# Editing a minibinder against a Methanomicrobiales zinc-binding protein

The target is a zinc-binding protein from Methanomicrobiales, or possibly one domain of it.

Target sequence: MHLDSDTALVTCSGISNTGKLTTKVSDALHRRCPGIIECSLAARSDPEKLRDVLAHAKRIVIIDGCSDCCGRKKLKEHGYDPDIHVIATECGIVKNGMEDPRFDEIELLTSVVREKLR

Starting minibinder: QVYPVFASIDSFDATFTDENGKEYRIRIEDKLMTLEGRTVEIKEFAIVYEDDNQIEYVGMYETDNRQKHLELIYFKDTGKLKVWLEQ

Structure prediction before any mutation:
Amino acid sequence: MHLDSDTALVTCSGISNTGKLTTKVSDALHRRCPGIIECSLAARSDPEKLRDVLAHAKRIVIIDGCSDCCGRKKLKEHGYDPDIHVIATECGIVKNGMEDPRFDEIELLTSVVREKLR
Amino acid sequence: QVYPVFASIDSFDATFTDENGKEYRIRIEDKLMTLEGRTVEIKEFAIVYEDDNQIEYVGMYETDNRQKHLELIYFKDTGKLKVWLEQ
């Protein structure tokens, strides 16, 4: 049984390796789980668009790159809390500069988020 | 078990249909992938997800001196394969 649509995915999408990782994971989830995630965008997107997406979502998922939790903080500014919050560095991924995310990091984080969406 | 990527497949042979209905054959053997008559080297290839309905594979291939990702989703009920290749 897969979950219903109308899940909104918000990513920190920063420039660090773990920030870039959140973007890559969002892209992978859209390709592999198209019926589960209705809309995705970066937390730093246009505030009006972000608010509109959050207001219409049945479930809000945030992927943050690190414990700074930029994505979660941005949601809080709009008055929302995530239903699911994943932090890449808490999954064992090391924040390290602005390197491109590794293949194994993308797959690990994608797997973690997918399990939580079940 | 949060890190499941170690499964790998030495060979794979399947057909898939793209979004336009065109059929392709993808074959992977000895880390060589043949698609549309082109043969490239696969750097990694593993099963990353499986349930009663589908098997998902990921890997990397090299073209134009860049490593790019590939993703395959095999649907058990139809026998079809969805293919995504990073541009």
């Amino acid at each position: 049984m897969h979950l219903d649509s109308d899940t909104a995915l918000v990513t920190c999408s920063g420039i660090s390796n773990t920030g870039k990782l959140t973007t890559k994971v969002s892209d992978a989830l859209h390709r592999r789980c198209p019926g589960i995630i209705e809309c995705s965008l970066a937390a730093r997107s246009d505030p009006e668009k972000l608010r509109d997406v959050l207001a219409h979502a049945k479930r809000i998922v945030i992927i943050d790159g690190c414990s700074d939790c930029c994505g979660r903080k941005k949601l809080k500014e709009h008055g929302y809390d995530p239903d699911i919050h994943v932090i890449a560095t808490e999954c064992g991924i090391v924040k390290n500069g602005m390197e491109d995310p590794r293949f194994d990091e993308i797959e690990l984080l994608t797997s973690v988020v997918r399990e939580k969406l079940r | 078990q949060v890190y499941p990527v170690f499964a790998s497949i030495d060979s794979f042979d399947a057909t898939f249909t793209d979004e336009n209905g065109k059929e392709y054959r993808i074959r992977i053997e000895d880390k060589l992938m043949t698609l549309e008559g082109r043969t490239v080297e696969i750097k990694e290839f593993a099963i990353v997800y499986e349930d009663d309905n589908q098997i998902e594979y990921v890997g990397m291939y090299e073209t134009d001196n860049r490593q790019k990702h590939l993703e395959l989703i095999y649907f058990k009920d139809t026998g079809k394969l969805k293919v995504w290749l990073e541009q």

Every structure and binding effect described here is a computational prediction, not a measurement.

## 1. Binder positions 5 and 58

The variant p.Val5Tyr/p.Val58Ala ranks far higher than the starting design and becomes the baseline. On binder strand 5, Ala58 lies against target Phe103 and Glu107, as valine did. Loop residue 5 makes no lasting target contact in either form. Elsewhere, binder Val48 gains packing against target Glu107, while binder Tyr3 leaves target Asp104. A smaller residue at 58 may let the sheet settle closer, but the two edits cannot be credited separately.

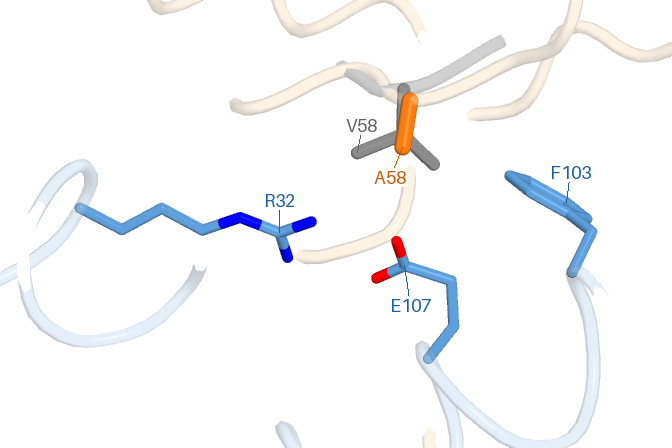
The p.Val58Ala edit with target Arg32, Phe103 and Glu107, showing the old side chain in gray, the new one in orange and target residues in blue. These views use one predicted model apiece and draw its polar contacts as dashes; the text goes by what most predictions agree on, which may be fewer bonds.

## 2. Binder position 56

With p.Glu56Asp the modelled interface improves, and this variant is the new baseline. The strand 5 residue keeps its salt bridge to target Arg114, and binder Gln54 gains a hydrogen bond to the backbone of target Arg32. Aspartate carries the same charge on a side chain one carbon shorter, so it may hold the bridge with less flexibility or at a better spacing.

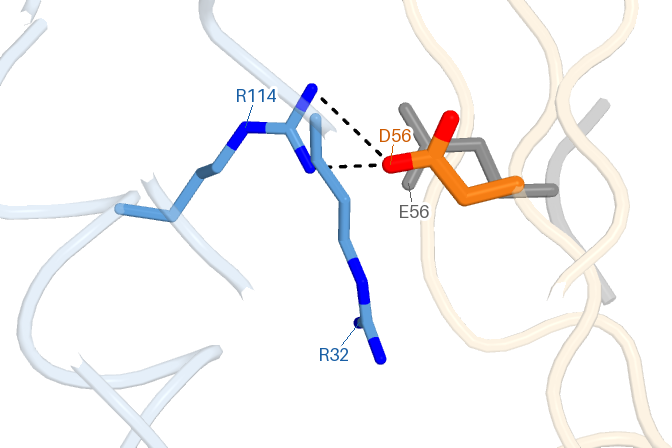
The p.Glu56Asp edit with target Arg32 and Arg114.

## 3. Binder positions 2 and 51

The pair p.Val2Asp/p.Asp51Thr is predicted to be harmless but no help, so the baseline stays. Loop residue 2 has no stable contact before or after. On strand 4, Asp51 grazes target Arg118, whereas threonine grazes target Arg114. Binder Gln1 gains contact with target Val94, and binder Tyr49 packs and hydrogen-bonds with target Glu115, but binder His69 leaves target Phe103. New contacts do not necessarily raise a design's rank.

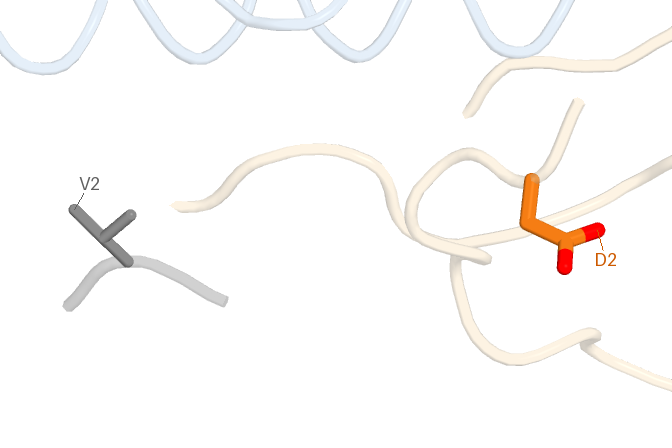
The p.Val2Asp edit, with the old binder laid onto the new pose and no target residue near enough to draw.

## 4. Binder position 59

The edit p.Gly59Phe is predicted to destabilize the complex greatly and is dropped. Like glycine, the new strand 5 residue only brushes target Phe103, so its ring adds no real packing. Binder Phe6 loses contact with target Glu107, which instead hydrogen-bonds to binder His69. The likely problem is bulk that disturbs the binder's sheet or its seating on the target.

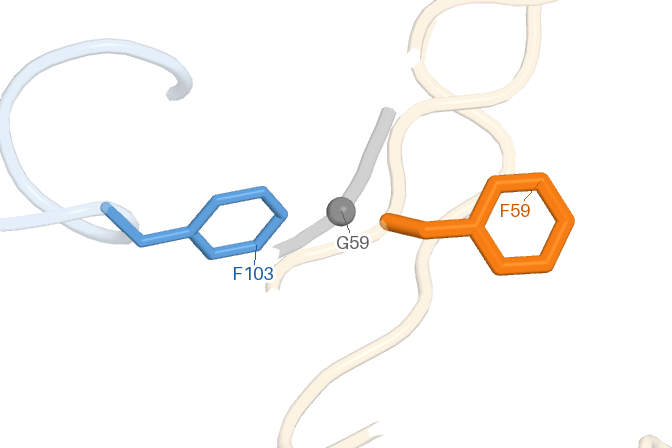
The p.Gly59Phe edit with target Phe103.

## 5. Binder positions 58 and 59

For p.Ala58Gly/p.Gly59Lys, the modelled interaction gets much weaker, and the baseline is kept. The variant cannot be placed reliably on the target, so its contacts are unknown. It removes the methyl group that rested on target Phe103 and puts a long, charged side chain at 59. Lost packing, a floppier strand or crowding at 59 could each contribute.

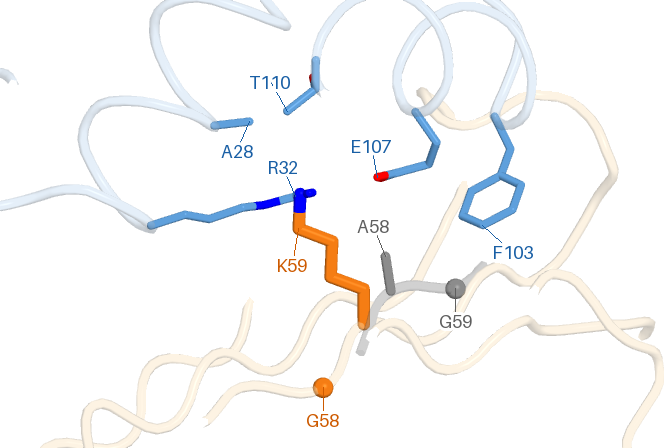
The p.Ala58Gly/p.Gly59Lys variant laid onto the earlier design's pose, with target Ala28, Arg32, Phe103, Glu107 and Thr110.

## 6. Binder positions 56 and 60

The combination p.Asp56Arg/p.Met60Tyr ranks far lower and is discarded. No trustworthy pose emerges. In the baseline, Asp56 pairs with target Arg114, so arginine here would replace attraction with repulsion. Further along strand 5, tyrosine puts a rigid ring where flexible methionine fitted against target Phe103. Either change could account for the result.

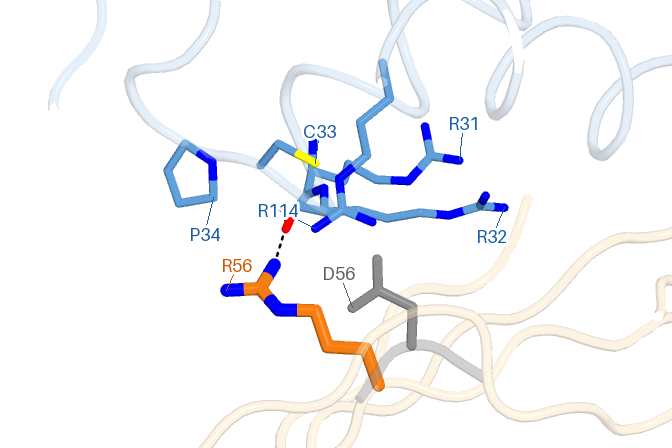
The p.Asp56Arg edit with target Arg31, Arg32, Cys33, Pro34 and Arg114.

## 7. Binder positions 56 and 86

Under p.Asp56Ala/p.Glu86Gln the modelled interface deteriorates, and neither edit is kept. Two salt bridges fade to marginal contacts: residue 56 with target Arg114, and loop residue 86 with target Lys24. Binder Gln54 now hydrogen-bonds to target Arg114 and binder Tyr49 meets target Arg118, but these neutral contacts apparently cannot replace the charge pairs. Binder Glu71 also comes near the like-charged target Glu107.

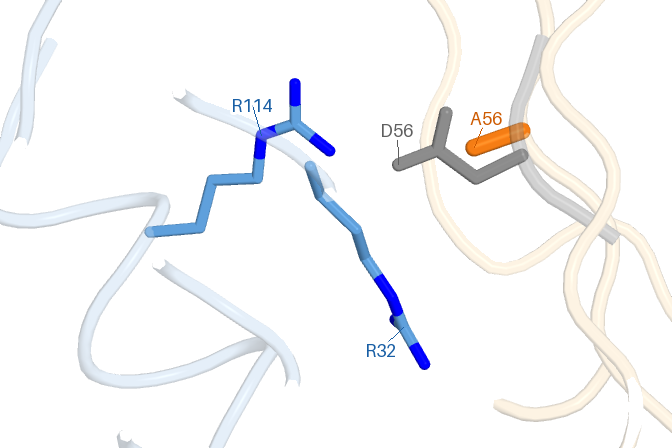
The p.Asp56Ala edit with target Arg32 and Arg114.

## 8. Binder positions 60 and 84

The variant p.Met60Ile/p.Trp84Gln is predicted to be harmful, leaving the baseline in place. Ile60 still packs against target Phe103, and Gln84 on strand 7 still lies against target Arg31, which binder Ile73 now also reaches. Lost contacts therefore do not explain the result. Their quality may matter: glutamine offers arginine no aromatic face, and branched isoleucine is less adaptable than methionine.

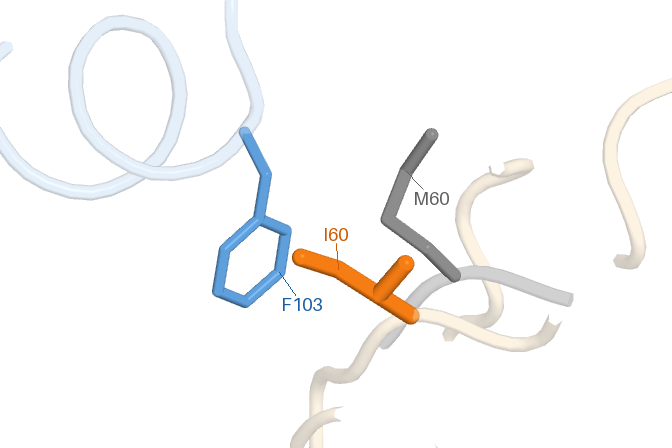
The p.Met60Ile edit with target Phe103.

## 9. Binder position 67

The edit p.Gln67Glu leaves the ranking essentially unchanged and is not adopted. Neither side chain at this strand 6 position keeps hold of the target. Although the binder faces several basic target residues, an added negative charge seems to do little without a partner in reach.

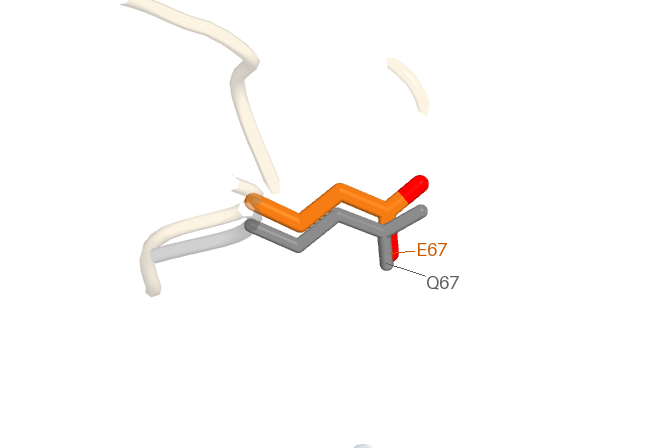
The p.Gln67Glu edit, with no target residue close enough to be shown.

## 10. Binder positions 44 and 50

Together, p.Glu44Val/p.Glu50Asp are predicted to destabilize the complex severely, so both are dropped. The variant has no dependable pose. Both sites are on strand 4, where Glu44 packed against target Phe103 and Glu50 had no lasting contact. Valine may be too short to reach the ring, and aspartate generally suits strands less well than glutamate, but the cause remains unresolved.

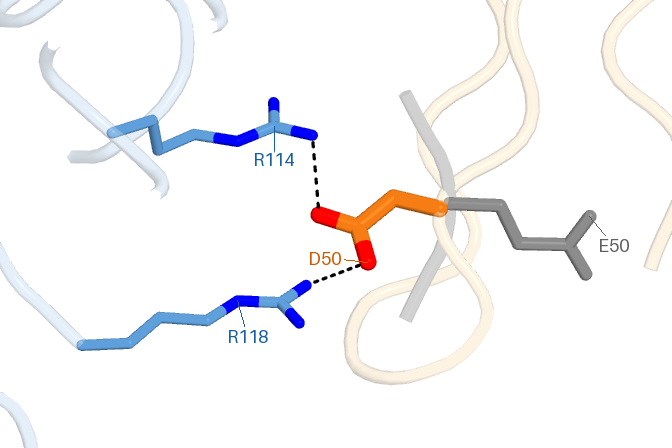
The p.Glu50Asp edit with target Arg114 and Arg118.

## 11. Binder positions 60 and 84

With p.Met60Ala/p.Trp84Tyr, the modelled interaction is about as strong as before, and the baseline stands. Ala60 still meets target Phe103, Tyr84 takes over the packing against target Arg31, and binder His69 gains contact with target Ile106. Unless the edits offset each other, position 60 can manage with a small side chain and 84 with a smaller ring. Compared with variant 8, this hints that an aromatic residue suits 84, though position 60 differs too.

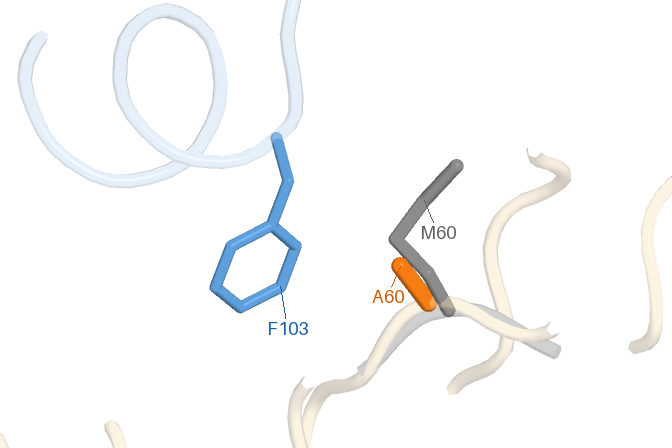
The p.Met60Ala edit with target Phe103.

## 12. Binder positions 56 and 82

The modelled interface deteriorates sharply with p.Asp56Ser/p.Lys82Glu, and the pair is set aside. Ser56 has only slight contact with target Arg114, in place of the salt bridge. On strand 7, Lys82 donated a hydrogen bond to the backbone of target Arg31; glutamate cannot do so and loses contact. Binder His69 also leaves target Phe103, while binder Gln54 bonds to target Arg114. Losing two polar anchors plausibly explains the drop.

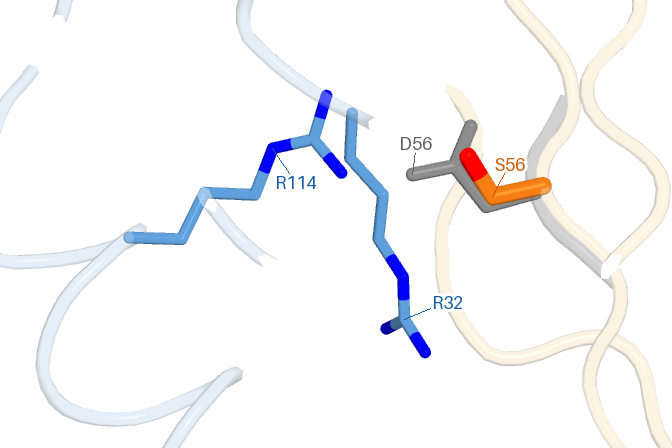
The p.Asp56Ser edit with target Arg32 and Arg114.

## 13. Binder position 1

The edit p.Gln1Lys is predicted to be neutral, so the baseline is retained. Glutamine at the binder's N-terminus had no persistent contact, whereas lysine approaches the similarly charged target Arg102. Binder His69 loses its packing against target Phe103. A mobile, exposed chain end can probably accommodate such repulsion at little cost.

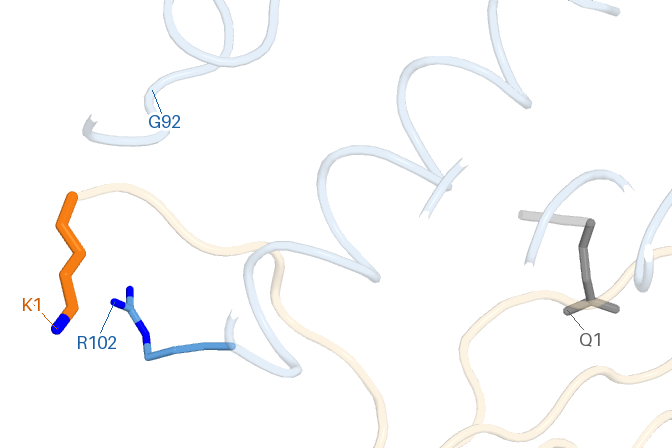
The p.Gln1Lys edit with target Gly92 and Arg102, the old binder laid onto the new pose.

## 14. Binder positions 6 and 84

The variant p.Phe6Tyr/p.Trp84Phe is predicted to be helpful and becomes the baseline. Loop residue Phe6 packed against target Glu107; tyrosine, longer by a hydroxyl group, reaches target Phe103 as well. Phe84 keeps an aromatic face against target Arg31, which binder Ile73 now also contacts. Binder His69 shifts from target Phe103 to Ile106. Broader coverage by Tyr6 or a neater fit by Phe84 could explain the gain, but neither is tested alone.

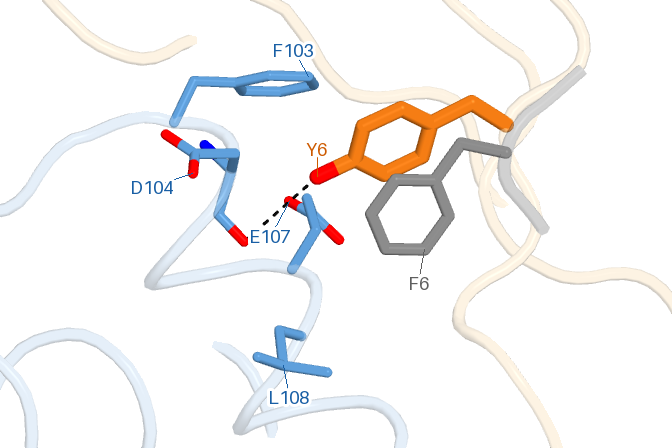
The p.Phe6Tyr edit with target Phe103, Asp104, Glu107 and Leu108.

## 15. Binder positions 47 and 59

The pair p.Ile47His/p.Gly59Ala ranks lower and is not carried forward. Residue 47 on strand 4 has no regular target contact in either form, and Ala59 merely skims target Phe103, as glycine did. Binder Ala58 gains contact with target Glu107, binder His69 with target Phe103, and binder Gln67 hydrogen-bonds to the latter's backbone. These gains do not explain a decline. The cost may lie within the binder, through losing a strand-favoring isoleucine or crowding position 59.

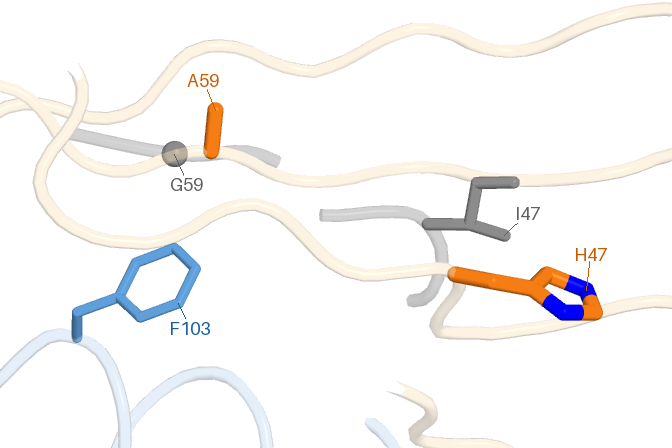
The p.Ile47His/p.Gly59Ala edits with target Phe103.

## 16. Binder positions 60 and 71

The variant p.Met60Phe/p.Glu71Tyr is predicted to be very harmful, and the baseline holds. Its placement is too uncertain to read contacts from. On strand 6, Glu71 formed salt bridges with target Arg31 and Arg32 and packed against target Ala28 and Arg32. Tyrosine removes that charge and adds bulk. Phe60 may also crowd target Phe103, as Tyr60 may in variant 6, but both rings arrive alongside the loss of an acidic residue.

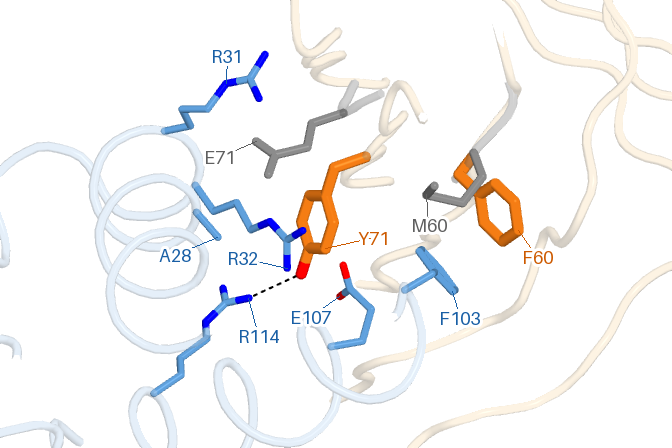
The p.Met60Phe/p.Glu71Tyr edits with target Ala28, Arg31, Arg32, Phe103, Glu107 and Arg114.

## 17. Binder positions 2 and 73

With p.Val2Arg/p.Ile73His the modelled interaction gets weaker, so the edits are dropped. Residue 2 again makes no lasting contact. On strand 6, His73 packs against target Arg31 and Arg32 as isoleucine did, but binder Gln54 and Lys82 lose their hydrogen bonds to those arginines' backbones. Binder Tyr5 gains packing with target Leu108, and binder Glu71 with target Arg31. Histidine's polar ring may upset the local fit, although Arg2 cannot be excluded.

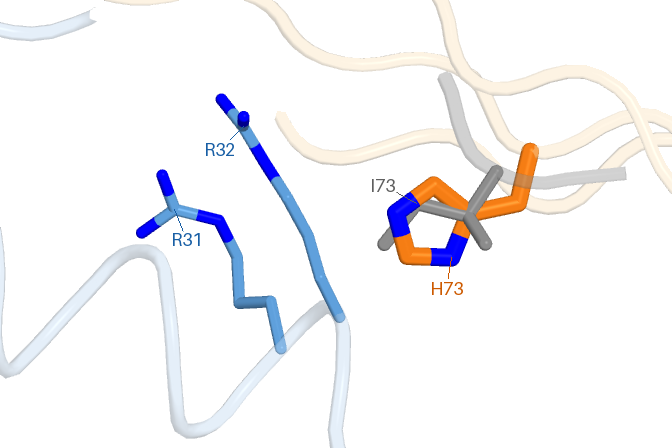
The p.Ile73His edit with target Arg31 and Arg32.

## 18. Binder positions 48 and 86

The combination p.Val48Ile/p.Glu86Asp ranks far below the baseline and is discarded. On strand 4, Val48 packed against target Glu107, while the larger isoleucine only grazes it and target Arg32. Asp86 preserves the salt bridge to target Lys24, and binder His69 regains target Phe103. A poorer fit at 48 is the more visible suspect, though shortening the acid at 86 may contribute.

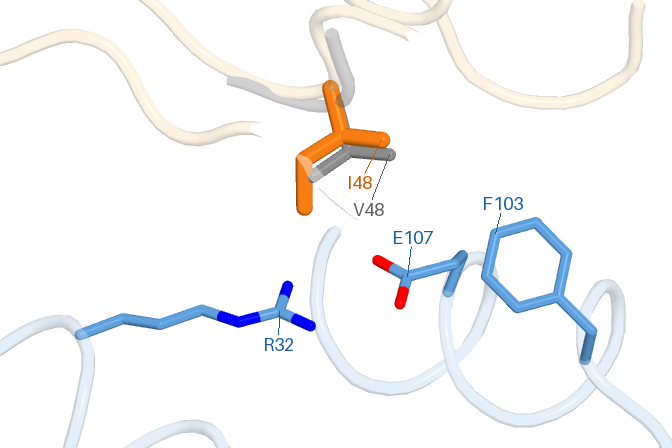
The p.Val48Ile edit with target Arg32, Phe103 and Glu107.

## The resulting design

The best design overall is variant 14, which carries p.Val5Tyr/p.Phe6Tyr/p.Glu56Asp/p.Val58Ala/p.Trp84Phe. It ranks far higher than the start, and its interface is predicted with confidence.

Final minibinder: QVYPYYASIDSFDATFTDENGKEYRIRIEDKLMTLEGRTVEIKEFAIVYEDDNQIDYAGMYETDNRQKHLELIYFKDTGKLKVFLEQ

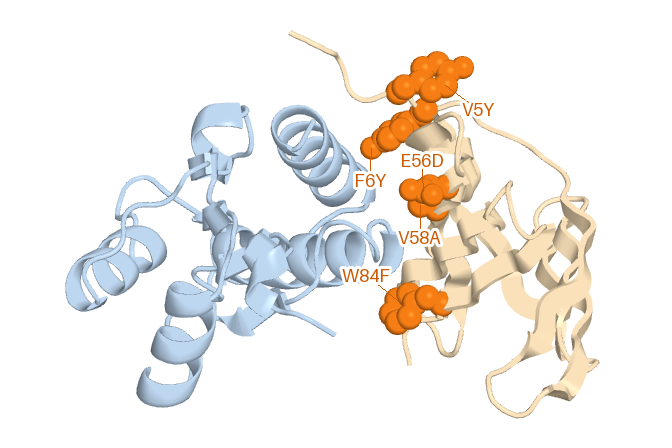
The whole final complex, with the target in pale blue, the binder in pale orange and side chains that differ from the start as orange spheres.

## What this target wants from a binder

The predictions favor a sheet that fits closely against the target's helices and sets acids opposite their basic residues. Binder Asp56 pairs with target Arg114, binder Glu71 with target Arg31 and Arg32, and binder Glu86 with target Lys24. Every variant removing one of these charges ranks lower, though always alongside another edit. The cleanest evidence is at 56, where aspartate outranks glutamate.

Around target Phe103 and Glu107, the predictions favor compact residues in the binder's sheet: Val48, Ala58 and Gly59, with methionine or possibly alanine at 60. Binder Tyr6 and Glu44 complete this patch, and binder His69 covers target Lys24 and Ile106.

At target Arg31 and Arg32, the favored binder residues are an aromatic at 84, nonpolar Ile73, and the donors Gln54 and Lys82, which bond to the target backbone. Binder Tyr49 packs against target Arg114, and binder Phe75 against target Pro34.

The predictions argue against bulk at binder position 59 and, less conclusively, against enlarging 48, shortening 44, placing rings at 60 or giving up the salt bridges and backbone hydrogen bonds. Adding charge where no opposite charge is in reach, as at binder positions 1 and 67, brings no predicted benefit.